Editing a minibinder against ribosomal protein L22

A tryptophan in a loop was the most distinctive residue of the site on 60S ribosomal protein L22, the target of this work. Around it lay a phenylalanine, a tyrosine and a few aliphatic side chains, bordered by aspartates and glutamines. The binder was a 71-residue minibinder that met this surface with two helices. Nothing was measured in a lab: every structure and outcome here was computed.

Target sequence: MAPTTARSAKNRQQKVTKKYIINASQPANDKIFDVSAFEKFLHDRIKVEGRVGNLGESVQISQVGDGKIEVITHIPFSGRYLKYLTKKFLKKQQLRDWLRVVSASKGVYELRFYNIVQDEAEEDDE

Starting binder: GLREEIVRLEAEKRALMRERRGYVRDRGRYQAEGSPAARVKDAEVYVPAVAALQRNLAVVKRLEELRALLQ

This is the structural model for those sequences.
């Protein structure tokens, strides 16, 4: 029974820290992508505990370098969810027909100009 | 009038989407080939492709403005 009480107290959700980068440097340089609007969109749309606008200390979003967004998460948070929100923003900005979200490496996404061959390969990245 | 300008801009947007399809196809072909010469051609297509996207965004912004004026 001691394990039951101790396990209940220790079954609290563990903090998981991950870092994601969304590299929009090229389209930002070409003046076709608004990085600040994207940062605000992420602040407004990422759900924490089922609620939007509830980032607190759990999810930290900042601009790093030229045209990159860094998302640091201290809760369970998937790269697939971030990729989904990025695609949703592209559609809202009418860029979805022109730009693709590519997994450049683990936790690093890049916005690239659309082409047929790369597009098919990238849709199954998660 | 405003309606006539909207019709012209919508037609321009459709033409830009046709241009996009050509750029996407050409870039796909050059990237699949992968030779040094194909990489040069791919970079050359990128320039007008970005220009087409920039025009598309300007057209979209102008359409939003005109449609708001008709409300």
């Amino acid at each position: 029974m001691a394990p039951t009480t101790a396990r209940s107290a220790k079954n609290r959700q563990q903090k998981v820290t991950k870092k994601y980068i969304i590299n929009a440097s090229q389209p930002a340089n070409d003046k076709i992508f608004d990085v600040s609007a994207f940062e605000k969109f992420l602040h407004d749309r990422i759900k924490v505990e089922g609620r939007v606008g509830n980032l607190g200390e759990s999810v930290q979003i900042s601009q790093v370098g030229d045209g990159k967004i860094e998302v640091i998460t201290h809760i369970p948070f998937s790269g697939r969810y971030l990729k989904y929100l990025t695609k949703k923003f592209l559609k809202k900005q009418q860029l979805r027909d022109w730009l693709r979200v590519v997994s450049a490496s683990k936790g690093v996404y890049e916005l690239r100009f659309y082409n047929i061959v790369q597009d098919e390969a990238e849709e199954d990245d998660e | 009038g405003l309606r006539e300008e909207i019709v012209r801009l919508e037609a321009e947007k459709r033409a830009l989407m046709r241009e996009r399809r050509g750029y996407v196809r050409d870039r796909g072909r050059y990237q699949a080939e992968g030779s040094p010469a194909a990489r040069v051609k791919d970079a050359e297509v990128y320039v007008p492709a970005v220009a087409a996207l920039q025009r598309n965004l300007a057209v979209v912004k102008r359409l939003e403005e005109l449609r708001a004026l008709l409300q």

The tryptophan was the target's W98. At the start, M17 and R20 on the binder's first helix lay against it, as did A52, L53 and N56 on the second. The second helix also covered the target's I32, L95 and F113. A script chose the edits, all of them in the binder, and each step was built on the running best and compared with it.

The first step was R20W, on the first helix. The arginine had hydrogen-bonded to the backbone of the target's D97 and rested against D97, W98 and Y114. In terms of predicted binding, R20W was a step backward from the starting design, and it was dropped. The variant could not be placed reliably on the target, so its contacts were unknown. Arginine offers a flexible chain ending in a positively charged hydrogen-bond donor, which suits a site beside an aspartate, and a rigid indole probably could not stand in for it.

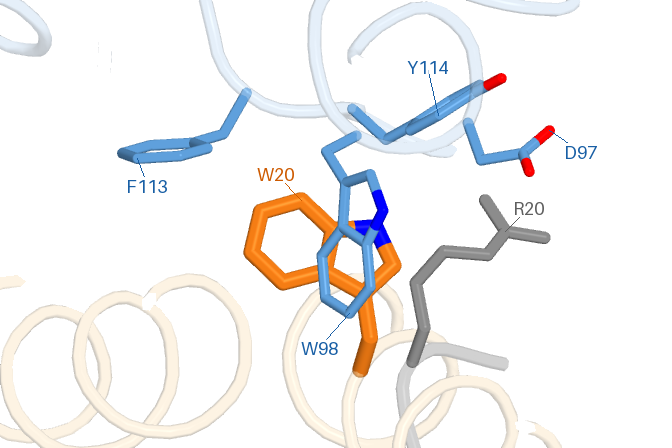
R20W near the target's D97, W98, F113 and Y114, with the old side chain in gray, the new one in orange and target residues in blue. In every panel, a dashed line is a polar contact in that particular model; only those that persist from model to model count as bonds in the text.

Step 2 combined A52Y and L53K on the second helix. The alanine had touched the target's W98, and the leucine had sat among I32, L95, W98 and F113. The pair made for a far worse predicted binder and was discarded. No dependable binding arrangement emerged. Lysine may have put a charge in the middle of a hydrophobic patch, or tyrosine may have crowded the tryptophan, but the two effects could not be separated.

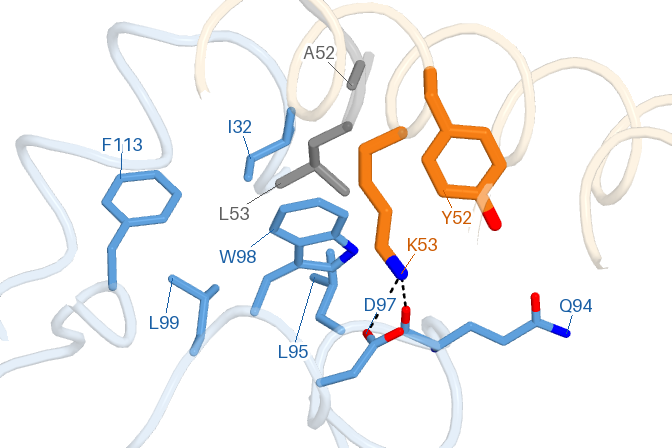
L53K and A52Y, with target residues including I32, L95, W98 and F113.

Step 3 was A49W, at a second-helix alanine that had lain against the target's F113. The edit was predicted to be strongly unfavorable and was not kept. The model gave no trustworthy picture of the complex. A plausible reading was that a broad, rigid double ring did not fit the space beside F113.

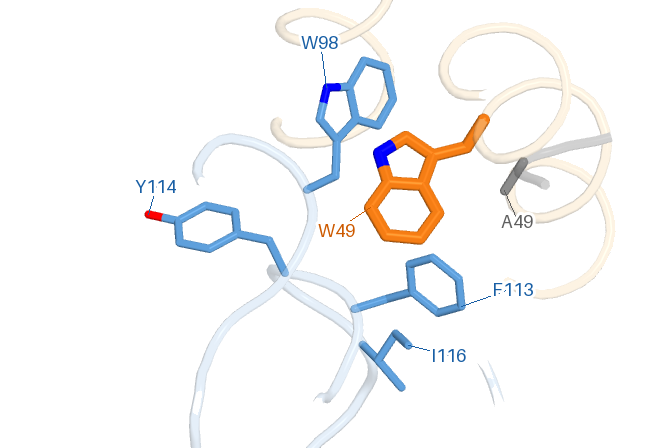
A49W beside the target's W98, F113, Y114 and I116.

Step 4 paired R20W with Y46L. R20 had its contacts with the target's D97, W98 and Y114, while Y46, on the second helix, had hydrogen-bonded to Q26 and D30 and leaned on Q26 and F113. For predicted binding, the pair fell behind the running best and was dropped. The binder's position was again uncertain. Leucine cannot make the hydrogen bonds of a tyrosine hydroxyl, but R20W had been a loss by itself, so the step said little about position 46.

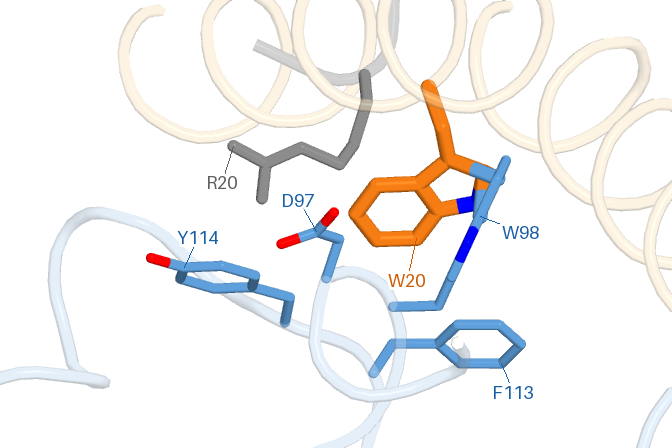
R20W, one of the two edits, with the target's D97, W98, F113 and Y114.

Step 5 was M17I, on the first helix, where methionine had reached the target's D97 and W98. It made for a worse binder in the prediction and was set aside. The isoleucine touched the target's Q94 instead, and the whole binder shifted. The binder's Y23, V24 and R27 came against W98, while R20 lost its hydrogen bond and its contact with D97, and V24 left Y114. The shorter, branched side chain may have lacked the reach to hold the original arrangement, and the new contacts evidently did not compensate.

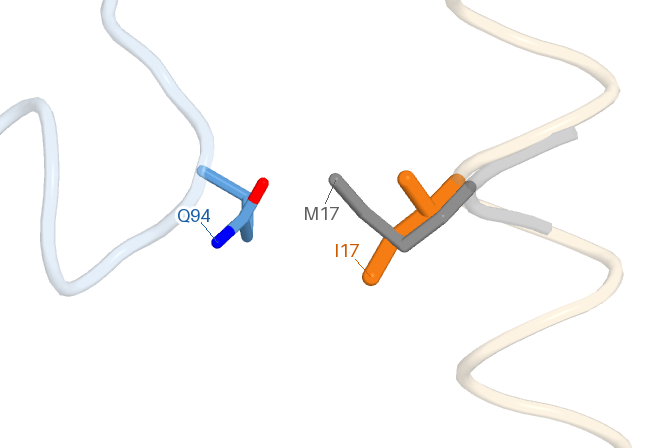
M17I and the target's Q94, with the old binder laid onto the new pose.

Step 6 made two first-helix edits, R20F and Q31H. The arginine had been bonded to the backbone of the target's D97, and the binder's Q31 had only grazed the target's N115. Together they were computed to be highly unfavorable, and neither was kept. The complex was too uncertain to read. Losing the arginine's charge and hydrogen bond seemed the likelier cause, although a share for the histidine could not be excluded.

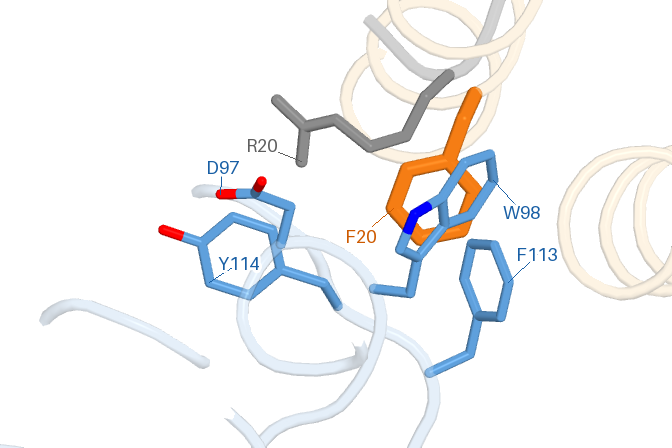
R20F with the target's D97, W98, F113 and Y114, the variant laid onto the earlier design's pose.

Step 7 was R20Y alone, replacing the same arginine beside the target's D97, W98 and Y114. In terms of expected binding it was a long step backward, and the starting design remained the running best. No convincing placement was found. Tyrosine can donate a hydrogen bond, so a donor alone was apparently not enough, and arginine's charge or flexibility probably mattered too.

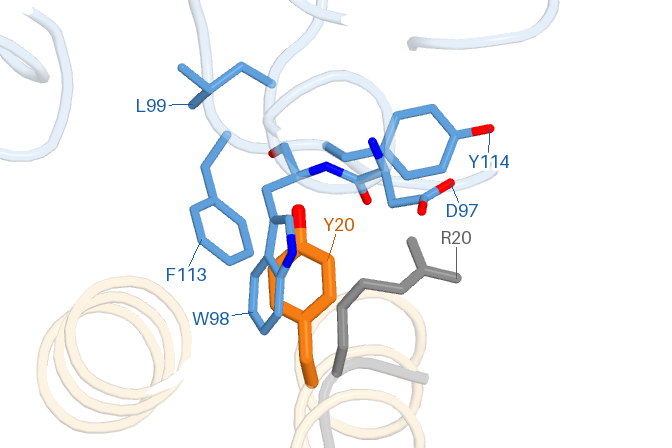
R20Y with the target's D97, W98, L99, F113 and Y114, the variant laid onto the earlier design's pose.

Step 8 was N56Y, at a second-helix asparagine that had touched the target's W98. It made for a better predicted binder and became the running best. The tyrosine also lay against W98, and the binder's Q31 gained a fuller contact with the target's N115. An aromatic ring probably covered the indole better than a small polar amide had.

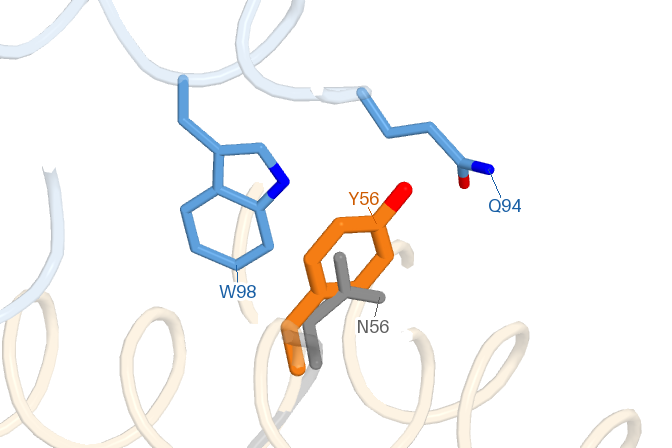
N56Y beside the target's Q94 and W98.

Step 9 combined G28P on the first helix with L53V on the second. The glycine had just brushed the target's I116 and V117, and the leucine had contacted I32, L95, W98 and F113. The combination was unfavorable in the model and was dropped. The proline only skimmed the target's N115, and the valine kept I32, W98 and F113 but missed L95. The binder's L57 gained contact with Q94, while its Q31 lost N115. Valine may have underfilled the hydrophobic patch, or proline may have strained the helix.

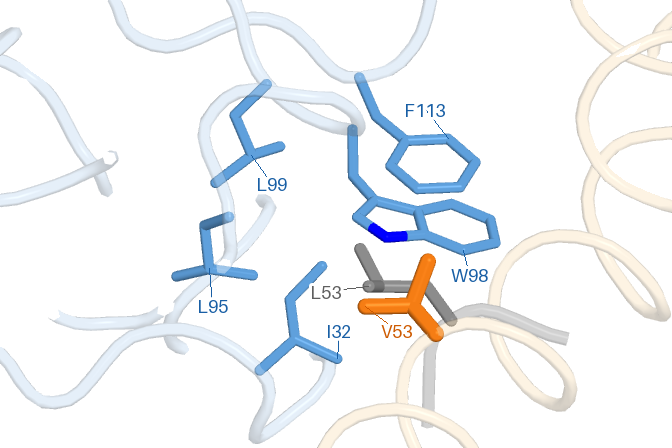
L53V among the target's I32, L95, W98, L99 and F113.

Step 10 was L57E, at a second-helix leucine that had rested on the target's I32 and L95. Predicted binding fell far below that of the running best, which stayed in place. The glutamate touched the same residues, so the likely problem was chemical: a carboxylate against aliphatic side chains gives up water and gets no polar partner in return.

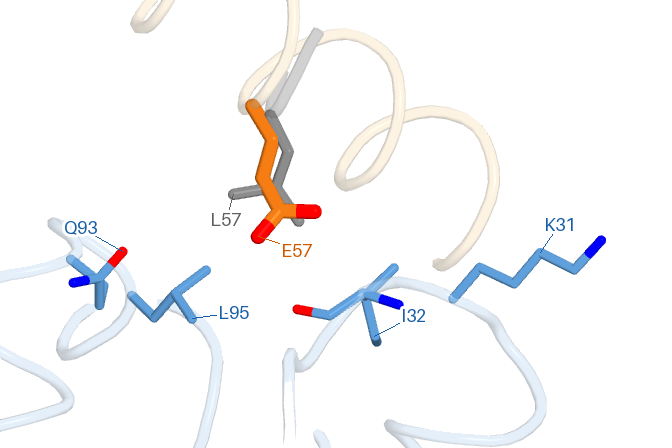
L57E with the target's K31, I32, Q93 and L95.

Step 11 was R20V. In the running best, the arginine had touched the target's D97 and W98 and was still bonded to the D97 backbone. The edit made for a worse modelled binder and was not kept. Valine reached only W98. The binder's R21 also came against W98, but M17 lost D97, Q31 lost N115 and A52 lost W98. Since a small side chain fell short as the aromatic ones had, bulk alone seemed not to explain the losses here, and the missing interaction with D97 was the likelier common cause.

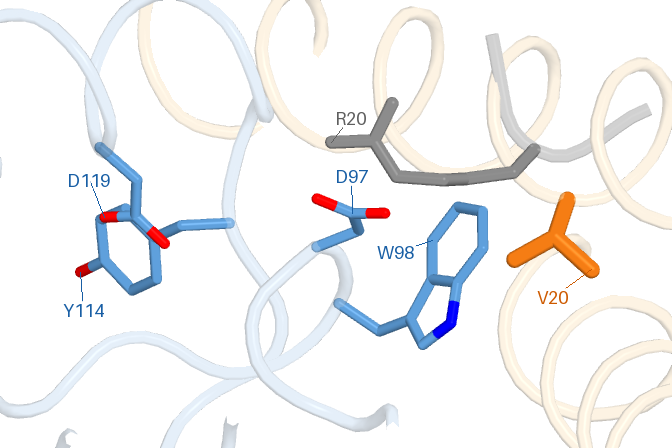
R20V with the target's D97, W98, Y114 and D119.

Step 12 combined L53D and L57F. Both leucines had touched the target's I32 and L95, and L53 had also met W98 and F113. The pair was predicted to be very unfavorable and was discarded. The variant found no reliable position on the target. An aspartate in the hydrophobic center was the obvious suspect, but phenylalanine at 57 was never tried alone.

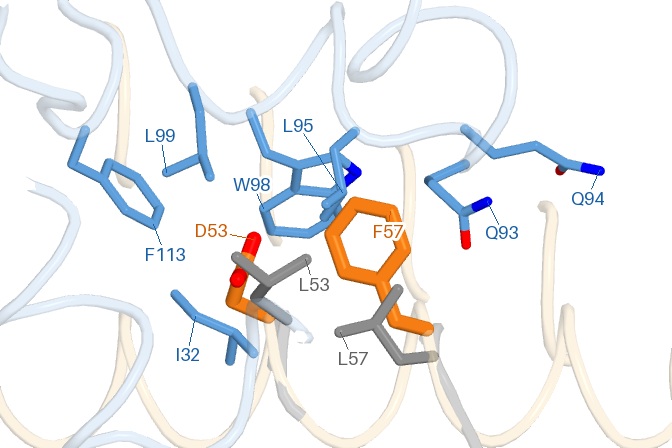
L53D and L57F with target residues including I32, L95, W98 and F113, the variant laid onto the earlier design's pose.

Step 13 was E64F, farther along the second helix, where glutamate had made only glancing contact with the target's Q94. In terms of predicted binding it was neither a clear gain nor a clear loss, and E64 stayed. The phenylalanine made no consistent contact with the target, probably because it sat at the rim with little to lie against.

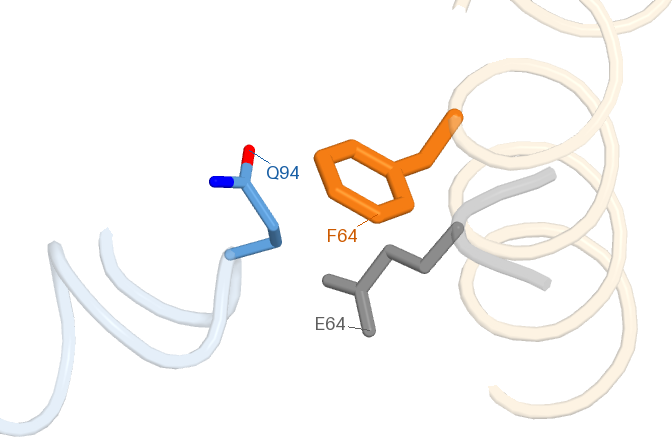
E64F and the target's Q94.

Step 14 combined L57I and V60I on the second helix. The leucine had lain against the target's I32 and L95, and the valine against Q94. The pair made for a better binder in the model, and both edits were carried forward with Y56. Each isoleucine kept its predecessor's partners, while the binder's L53 lost contact with L95 and its Q54 with I32. The contacts did not explain the gain. A closer hydrophobic fit was possible, but neither edit could be credited alone.

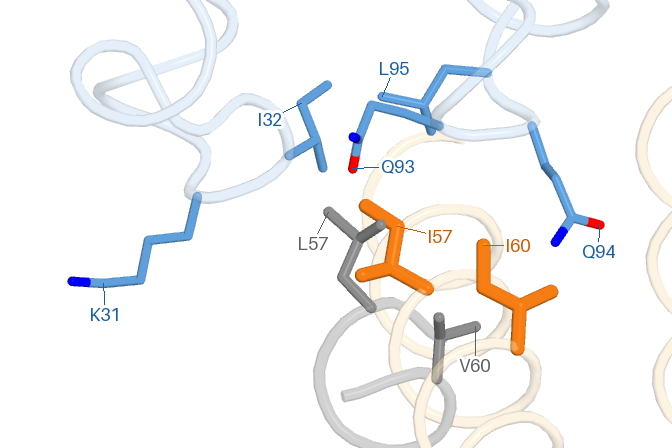
L57I and V60I with the target's K31, I32, Q93, Q94 and L95.

Step 15 was A49Q, returning to the alanine beside the target's F113. It was predicted to be favorable and joined the running best. The glutamine also lay against F113, and the binder's V24 gained contact with the target's I116. A slim, flexible chain could probably cover more of the ring than alanine while bending into a space that tryptophan had not suited.

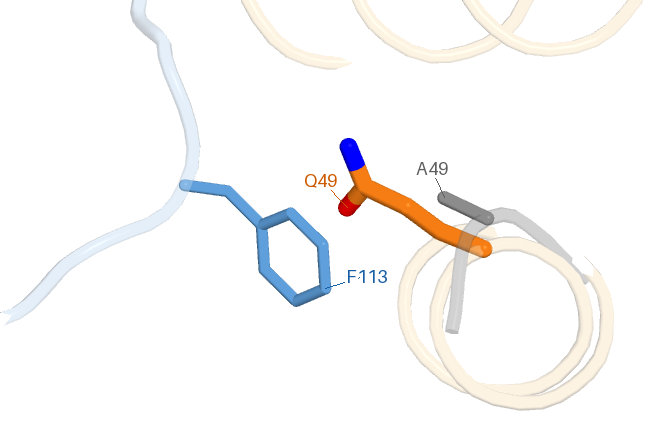
A49Q beside the target's F113.

Step 16 was Y56F, which removed the hydroxyl from the tyrosine resting on the target's W98. Predicted binding was about level with the running best, and the tyrosine was retained. Phenylalanine kept the W98 contact, suggesting that the ring supplied the benefit at this position and the hydroxyl added little.

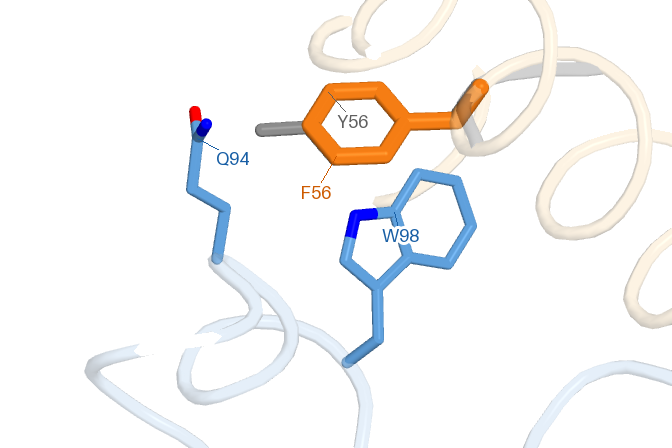
Y56F beside the target's Q94 and W98.

Step 17 was I57E, at the isoleucine that had contacted the target's I32 and L95. It made for a worse predicted binder and was dropped. Glutamate kept both contacts, and the binder's Q54 regained I32. As in step 10, placing a charge against nonpolar side chains was the likely cost.

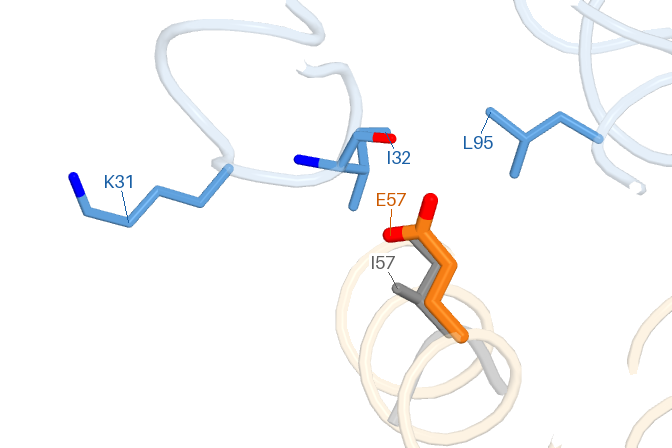
I57E with the target's K31, I32 and L95.

The best design overall came from step 15 and carried A49Q, N56Y, L57I and V60I. It was predicted to bind far better than the start, and its interface was modelled with confidence.

Final binder: GLREEIVRLEAEKRALMRERRGYVRDRGRYQAEGSPAARVKDAEVYVPQVAALQRYIAVIKRLEELRALLQ

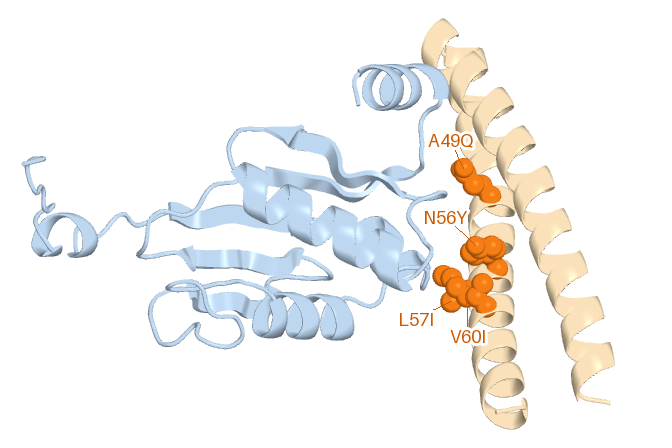
The final complex, with the target in pale blue, the binder in pale orange and side chains that differ from the start as orange spheres.

The predictions favored a binder that surrounded the target's W98 and kept the neighboring patch hydrophobic. Binder position 56 was best served by an aromatic ring, either tyrosine or phenylalanine, against W98. In the final model L53 sat centrally among the target's I32, W98, L99 and F113, and every variant that changed it fared worse, though always with a second edit present. Isoleucines at 57 and 60 were favored as a pair, facing the target's I32, L95 and Q94, and flexible glutamine was favored at 49 beside F113.

On the first helix, the predictions favored arginine at 20, bonded to the target's D97 backbone, and methionine over isoleucine at 17. The final model also had hydrogen bonds from the binder's Y46 to Q26 and D30, Q54 to the D30 backbone, Q31 to N115 and E64 to Q94, although the steps did not establish their individual worth. The predictions argued against aromatics or valine at 20, tryptophan at 49, glutamate at 57 and probably any charge at 53, and they showed no benefit from an aromatic ring at the rim position 64.